# A nanobody against a Bacillales CDI immunity protein

The surface this nanobody covers is largely helical, with loops at its edges. It mixes hydrophobic and aromatic side chains with charged ones, and belongs to a CDI immunity protein domain-containing protein from Bacillales. Every structure and outcome here comes from computer prediction rather than measurement.

Target sequence, possibly a single domain: MRSKLQEKDLLEQIHFPVIAFFNTVPSSNFMRTVEQMSVGIGTGINAVDCSFPDDVEEDEEKFDGVRFSVHDEEVILNYVTFYYYLNLACKNYVDAFPDDRNELENYLSSIRKRYLH

Starting nanobody: EVQLVESGGGLVQPGGSLRLSCAASGGTISDYIMGWFRQAPGKEREFVAAIFTGNGNPAYADSVKGRFTISADNSKNTAYLQMNSLKPEDTAVYYCAKDSSVFGDDWGQGTLVTVSS

The two are predicted to dock like this:
């Protein structure tokens, strides 16, 4: 199965933790991962992590956007940039699992409404 | 159902400028992400730029940063792509999209941009 994101998809080199995250999430967990994003819940798997502002504890530094990390490297994306990578990963997932398209489109709509308004 | 019509393409010399328009009807672009994509002959369609029309936050592909500017006029229900310092590598058919059209559902005819001496 094709990777969800490739290096050619990067808008900036420092965004490579986003590739690491989406390509590490197993296809069997992908829908659940996106569903969690639609309600503001991040995912950590092995050395990769995706965190939303509501995931942080009260005593942690507040951030605006979506944080992706792999090992010691992290990037915080604005929501438009996050949505670009998410849509592309979803497209490549749906190419392999077309029956999930409608449910995934619903999660993307929820994500847009939650983070871009 | 929204209909999107791209316009503004043409033949221009390297270093020149063009402004593309994406006029929407049958639905609003307000509070949605609007995006521009392009496809050169023999290549896959690639992301160029996106903007959240609610607050004007943009994202750009690395190859166009500093040269292209995406904008939107909600009162005219139209998104724009200002292309400056054009290069032969920018030659492509340019398509606009609203939200999840990244899935490749409904690509119109686009508008052809040719950059040649």
């Amino acid at each position: 199965m094709r990777s969800k994101l490739q290096e050619k998809d990067l808008l900036e080199q420092i965004h490579f933790p986003v590739i690491a995250f989406f390509n590490t999430v197993p296809s069997s967990n992908f829908m659940r991962t996106v569903e969690q994003m639609s309600v503001g819940i991040g995912t950590g798997i092995n050395a990769v992590d995706c965190s939303f502002p509501d995931d942080v504890e009260e005593d942690e530094e507040k951030f605006d956007g979506v944080r992706f990390s792999v090992h010691d490297e992290e990037v915080i994306l604005n929501y438009v940039t996050f949505y670009y990578y998410l849509n592309l990963a979803c497209k490549n997932y749906v190419d392999a699992f077309p029956d999930d398209r409608n449910e995934l489109e619903n999660y993307l709509s929820s994500i847009r409404k939650r983070y871009l308004h | 159902e929204v209909q999107l019509v791209e316009s503004g393409g043409g033949l221009v010399q390297p270093g020149g400028s063009l402004r593309l328009s994406c006029a929407a009807s049958g639905g609003t672009i307000s509070d949605y992400i609007m995006g521009w994509f392009r496809q050169a002959p023999g290549k896959e369609r690639e992301f160029v730029a996106a903007i959240f029309t609610g607050n004007g936050n943009p994202a750009y592909a690395d190859s166009v940063k500093g040269r292209f500017t995406i904008s939107a006029d909600n009162s005219k229900n139209t998104a724009y792509l200002q292309m400056n310092s054009l290069k032969p590598e920018d030659t492509a058919v340019y398509y606009c999209a609203k939200d999840s059209s990244v899935f490749g559902d409904d690509w119109g005819q686009g508008t052809l941009v040719t950059v040649s001496s």

Numbering runs sequentially along each chain, without an antibody scheme. At the outset, CDR1 lies against the target's Y83, R112 and L116, CDR2 against V80, T81, L116 and H117, and CDR3 against the helices bearing N87 and L108. The framework also reaches the target's K8, L11 and Y84.

Every swap is in the binder, and each mutant is built on and compared with the baseline, the best design so far.

## I33L

How does I33L fare against the baseline? It is predicted to fare worse. In CDR1, I33 rests on the target's Y83 and L116. Leucine is equally hydrophobic but branches farther from the backbone, which may fit poorly in these surroundings. The mutant has no reliable pose to check this against.

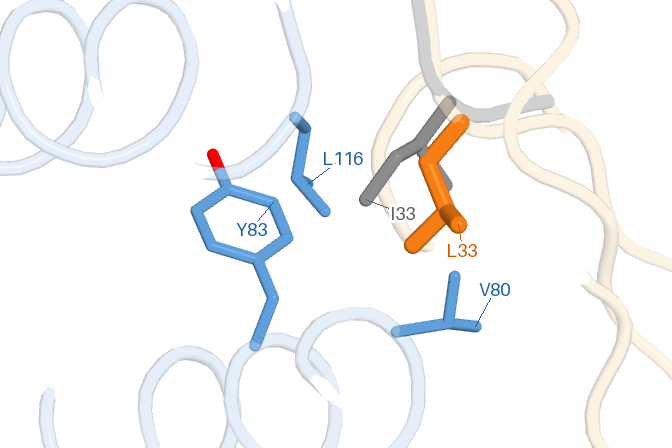
I33L beside target V80, Y83 and L116, with the old side chain gray, the new one orange and target residues blue. Here and below, any dashes link polar atoms that lie close in one sampled model; a bond that most other predictions lack is treated as absent in the text.

## Y32F + I33T + D99Y

Would I regret ordering Y32F + I33T + D99Y? Probably, as predicted binding gets far worse. Binder Y32 and D99 both lean on the target's R112, with D99 forming a salt bridge. The swaps remove that negative charge, a hydroxyl and some of I33's hydrophobic bulk. With no dependable pose, the blame cannot be divided.

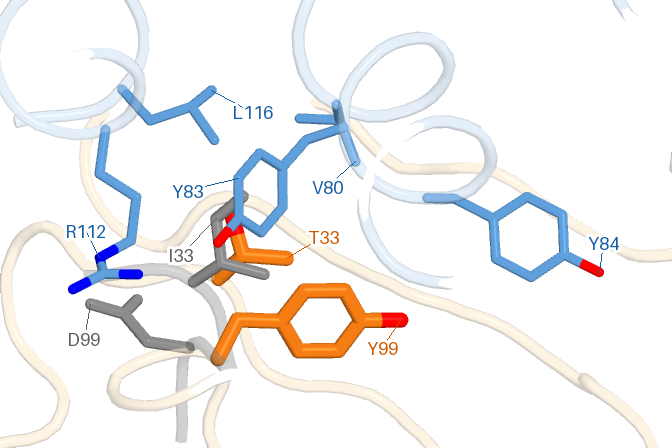
D99Y and I33T with target V80, Y83, Y84, R112 and L116.

## D31K + F103P

Would D31K + F103P lose grip on the target? Yes, its predicted grip loosens greatly. In CDR3, F103 lies against the target's C90, K91, E105 and L108. Proline offers much less surface and constrains the loop, while K31 puts a positive charge near target R112. Either could hurt, but the pose is too uncertain to tell.

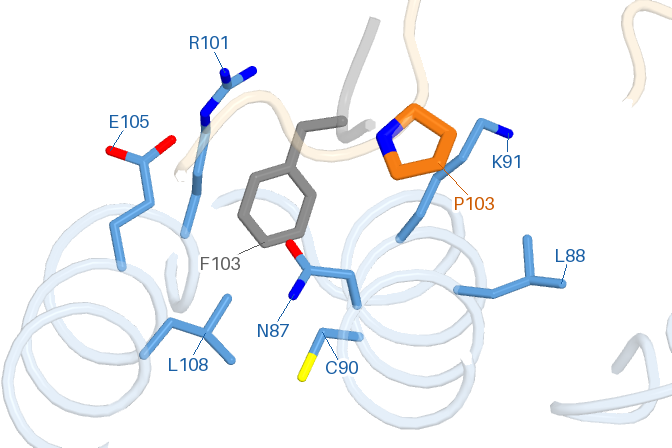
F103P laid onto the earlier design's pose, with target residues including C90, K91, E105 and L108.

## A59Y

How does A59Y compare with the baseline? It does worse in the prediction. The small A59 in CDR2 sits against the target's V80 and T81. A rigid tyrosine ring may be awkward to fit there, although no trustworthy pose shows a clash.

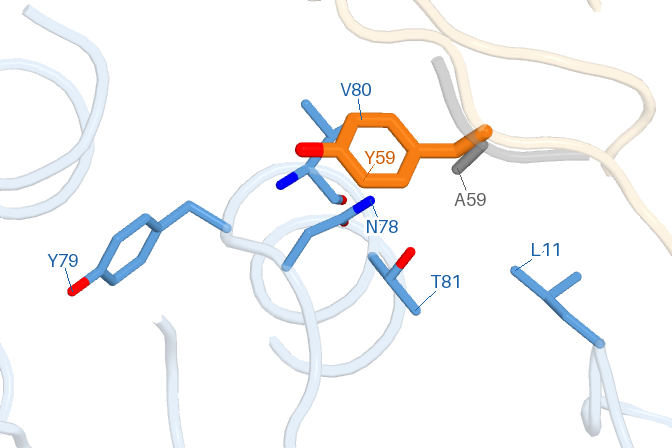
A59Y laid onto the earlier design's pose, with target L11, N78, Y79, V80 and T81.

## D31Y + V102P + D105L

Is D31Y + V102P + D105L an order I'd regret? Probably, since modelled binding gets worse. Binder D31 only grazes target R112, V102 rests on target N87, and D105 pairs with target R101 while sitting near the like-charged E105. Losing that salt bridge or stiffening CDR3 might outweigh any relief from repulsion, but the mutant cannot be placed reliably.

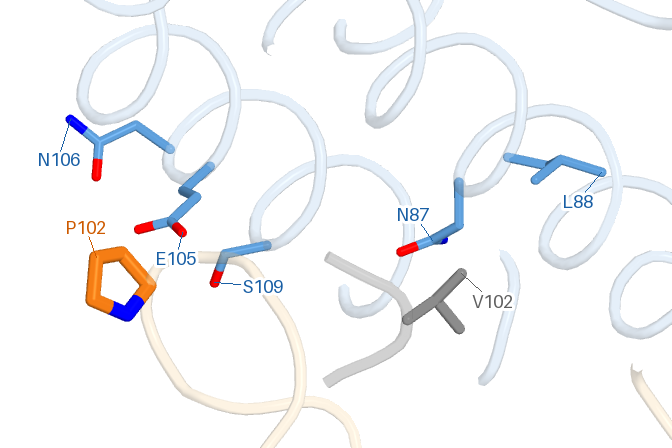
V102P laid onto the earlier design's pose, with target N87, L88, E105, N106 and S109.

## N57L

Would N57L loosen the binder's hold? No, the hold is predicted to tighten. In CDR2, N57 hardly reaches the target's V80, whereas leucine settles against both V80 and N78. Covering the valine with a nonpolar side chain plausibly helps, even though binder A59 loses its own contact with it. N57L joins the baseline.

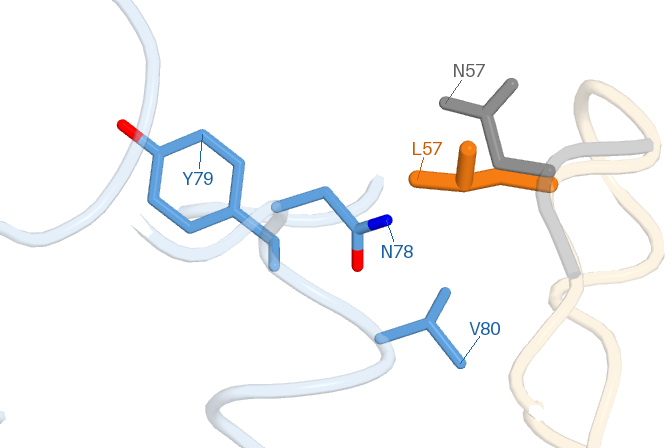
N57L with target N78, Y79 and V80.

## D31E + L57K + F103M

How does D31E + L57K + F103M fare? Far worse, by the prediction. In the baseline, the backbone of binder D31 hydrogen-bonds to target R112, L57 covers N78 and V80, and F103 nestles between helices. The swaps lengthen the first, charge the second and replace the third's ring with a flexible chain. No clear pose emerges to single out a cause.

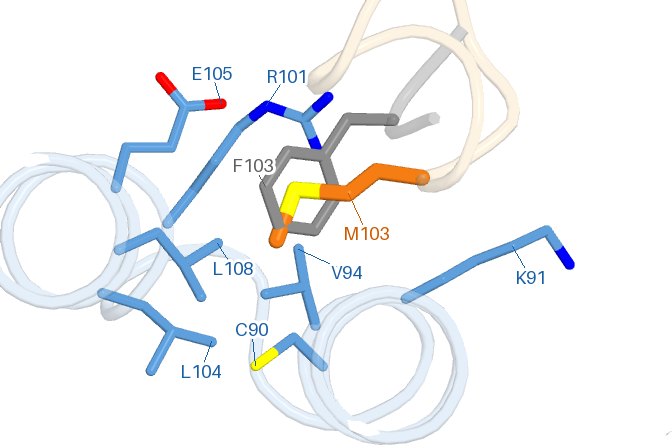
F103M with target residues including C90, K91, E105 and L108.

## F52L + D99I + V102N

Would I be sorry to order F52L + D99I + V102N? Probably, because computed binding falls sharply. The mutant gives up the CDR2 ring lying on target L116 and H117, the charge paired with R112, and a nonpolar contact with N87. Disturbing three sites together may be too much, though the pose remains unresolved.

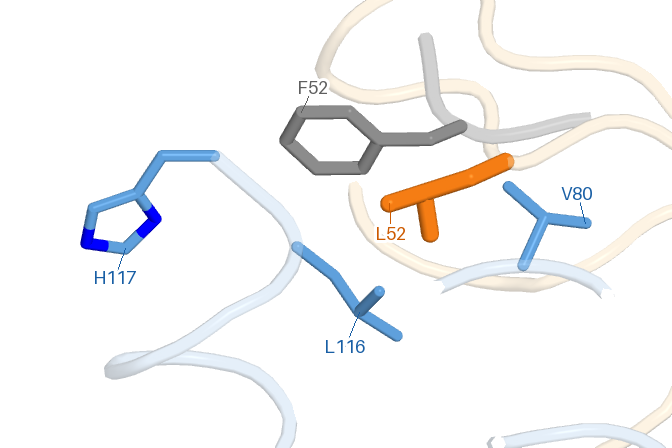
F52L with target V80, L116 and H117.

## F52E + S100T + D105W

Would F52E + S100T + D105W lose grip? Yes, its modelled grip is far looser. Binder E52 still touches target L116 and hydrogen-bonds to the backbone of H117, but a carboxylate is probably a poor substitute for a ring there. W105 forfeits the salt bridge to target R101 and only brushes N87, while T100, like the serine, contributes little contact. Contacts gained elsewhere evidently do not compensate.

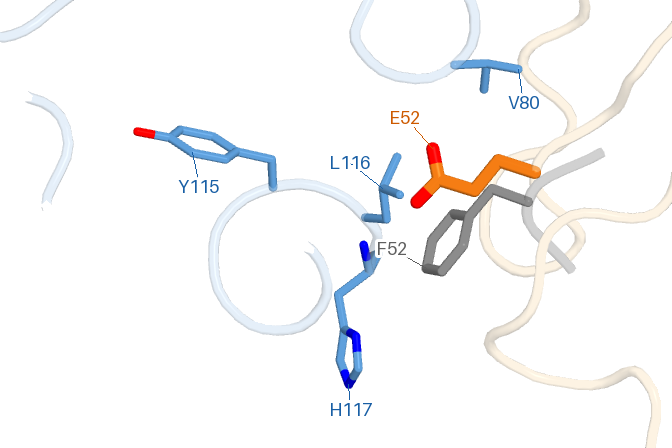
F52E with target V80, Y115, L116 and H117.

## S101F + F103W

How does S101F + F103W measure up? It is predicted to fare better. Binder S101 has no lasting contact, but phenylalanine reaches the target's Y83. W103 keeps the old ring's contacts with target C90, K91, E105 and L108, and touches V94 in place of R101. More hydrophobic surface against the helices is a likely reason, though the two swaps are not separated here. Both join the baseline.

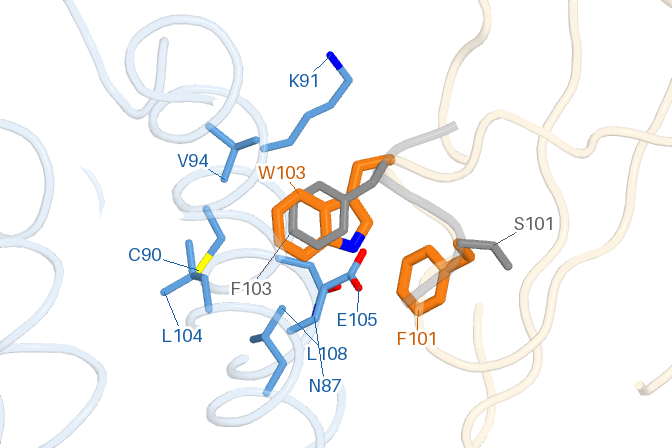
F103W and S101F with target residues including N87, K91, V94 and L108.

## F52N + D99E

Would I regret ordering F52N + D99E? Probably, as binding is expected to weaken. Binder E99 preserves both the packing and the salt bridge with target R112. N52, however, only skims L116 and H117, where phenylalanine lies snugly. That makes the missing ring the likelier cause.

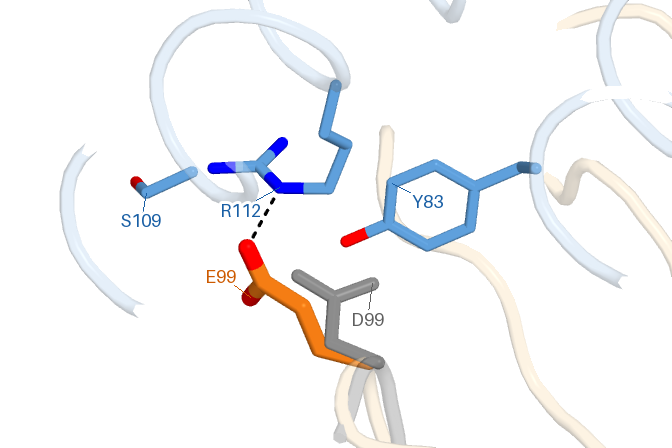
D99E with target Y83, S109 and R112.

## P58T

Would P58T slacken the grip? No, the predicted grip tightens. In CDR2, P58 makes only glancing contact with the target's N78 and V80, while T58 forms a backbone hydrogen bond to N78. Replacing proline frees a backbone NH and relaxes the chain, either of which might permit that bond. P58T is carried forward.

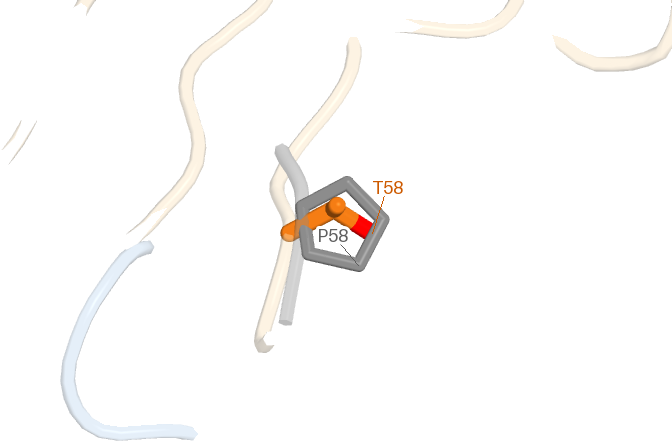
P58T, with no target residue close enough to be drawn.

## W103L

How does W103L fare against the baseline? About equally, according to the prediction. Leucine retains tryptophan's contacts with target C90, K91, V94, E105 and L108. It gives up packing against target R101 and L104 but adds a backbone hydrogen bond to R101. This site seems to accept a bulky hydrophobic group without requiring a ring. The baseline keeps W103.

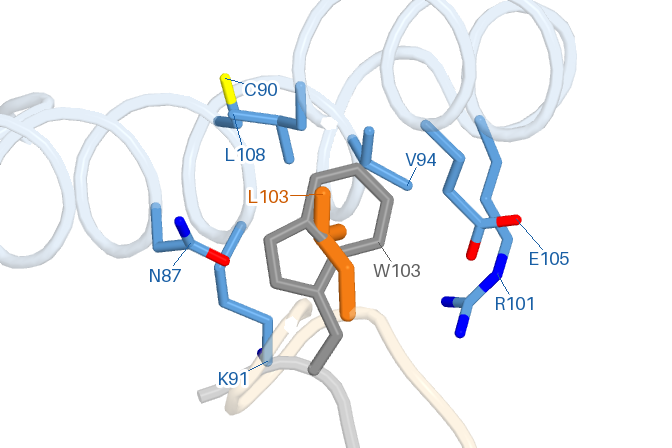
W103L with target residues including C90, K91, V94, R101 and L108.

## I33L + L57E + A59L

Is I33L + L57E + A59L something I'd regret ordering? No, predicted binding improves. Binder L59 extends alanine's contacts with target V80 and T81 to L11 and Y84. E57 stays against V80 and hydrogen-bonds to N78, as T58's bond to that residue disappears. L33 keeps target Y83 and trades L116 for Y84.

Elsewhere, binder Y32 gains a hydrogen bond to target R112 as D99 loses its packing there. I33L alone fared worse earlier, so its effect may depend on its neighbors, or the other swaps may offset it. All three enter the baseline.

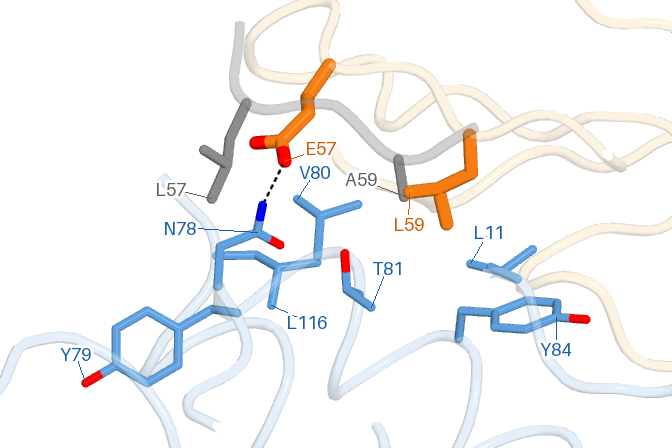
A59L and L57E with target residues including L11, N78, V80, T81 and Y84.

## L33I + S100D + F101R

Would L33I + S100D + F101R lose hold of the target? Yes, the computed hold is far weaker. Binder F101 now lies against target N87, K91 and L108, while the arginine replacing it finds no stable partner. Neither does D100, and I33 keeps target Y83 but loses Y84. Binder D99 regains its salt bridge to R112 as CDR1 loses hydrogen bonds there. Lost hydrophobic packing may explain much of the drop.

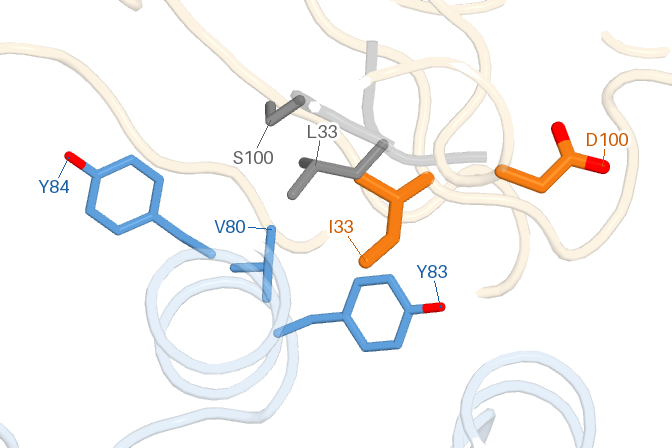
L33I and S100D with target V80, Y83 and Y84.

## Y32R + F52L + D99G

How does Y32R + F52L + D99G compare? It is predicted to fare far worse. Binder Y32 both leans on and hydrogen-bonds to target R112, whereas R32, perhaps repelled, makes no lasting contact. L52 keeps only L116 of the ring's partners, losing V80 and H117. G99 retains a backbone hydrogen bond to target Y83 but loses aspartate's packing against it. Any of these losses could contribute.

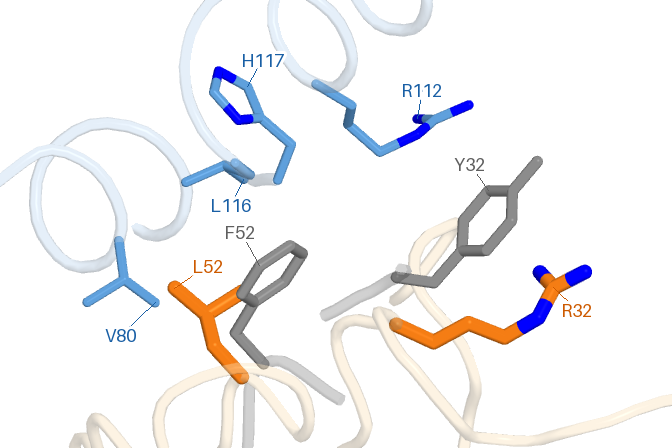
F52L and Y32R with target V80, R112, L116 and H117.

## The resulting design

The best design overall carries I33L + L57E + P58T + A59L + S101F + F103W. Its predicted binding is far better than the starting nanobody's, and its interface is modelled with confidence.

Final sequence: EVQLVESGGGLVQPGGSLRLSCAASGGTISDYLMGWFRQAPGKEREFVAAIFTGNGETLYADSVKGRFTISADNSKNTAYLQMNSLKPEDTAVYYCAKDSFVWGDDWGQGTLVTVSS

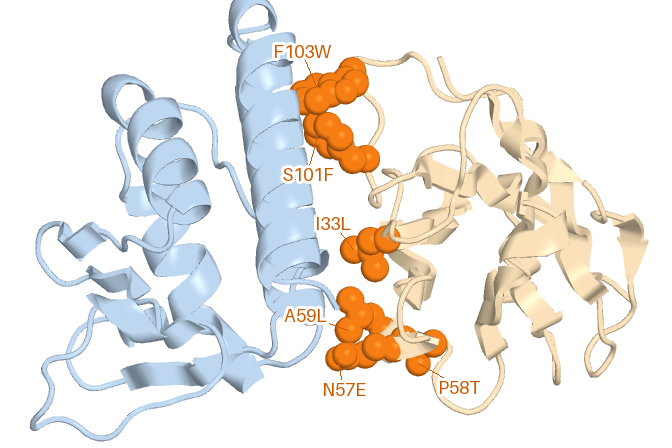
The whole final complex, with the target pale blue, the binder pale orange and the side chains that differ from the start as orange spheres.

## What this target wants

The predictions favor broad hydrophobic coverage of the helices. In CDR3, that means phenylalanine at 101 against target N87, K91 and L108, and tryptophan or leucine at 103 near V94 and E105. Leucines at binder 33 and 59 meet target Y84 in the best combination, supported by framework F47, while framework F37 covers L88 and E44 pairs with K8.

At the edges, they favor phenylalanine at binder 52 over target L116 and H117, and tyrosine at 32 beside R112. Binder 57 suits a side chain that reaches V80, either leucine or, in the final combination, glutamate, and 58 prefers threonine to proline. An acid at binder 99 persists in every baseline, paired first with target R112 and finally with Y83.

They disfavor tyrosine at binder 59 and, on evidence from combined swaps only, proline at 102 or 103, removing the ring at 52, and positive charges at 31, 32, 57 or 101.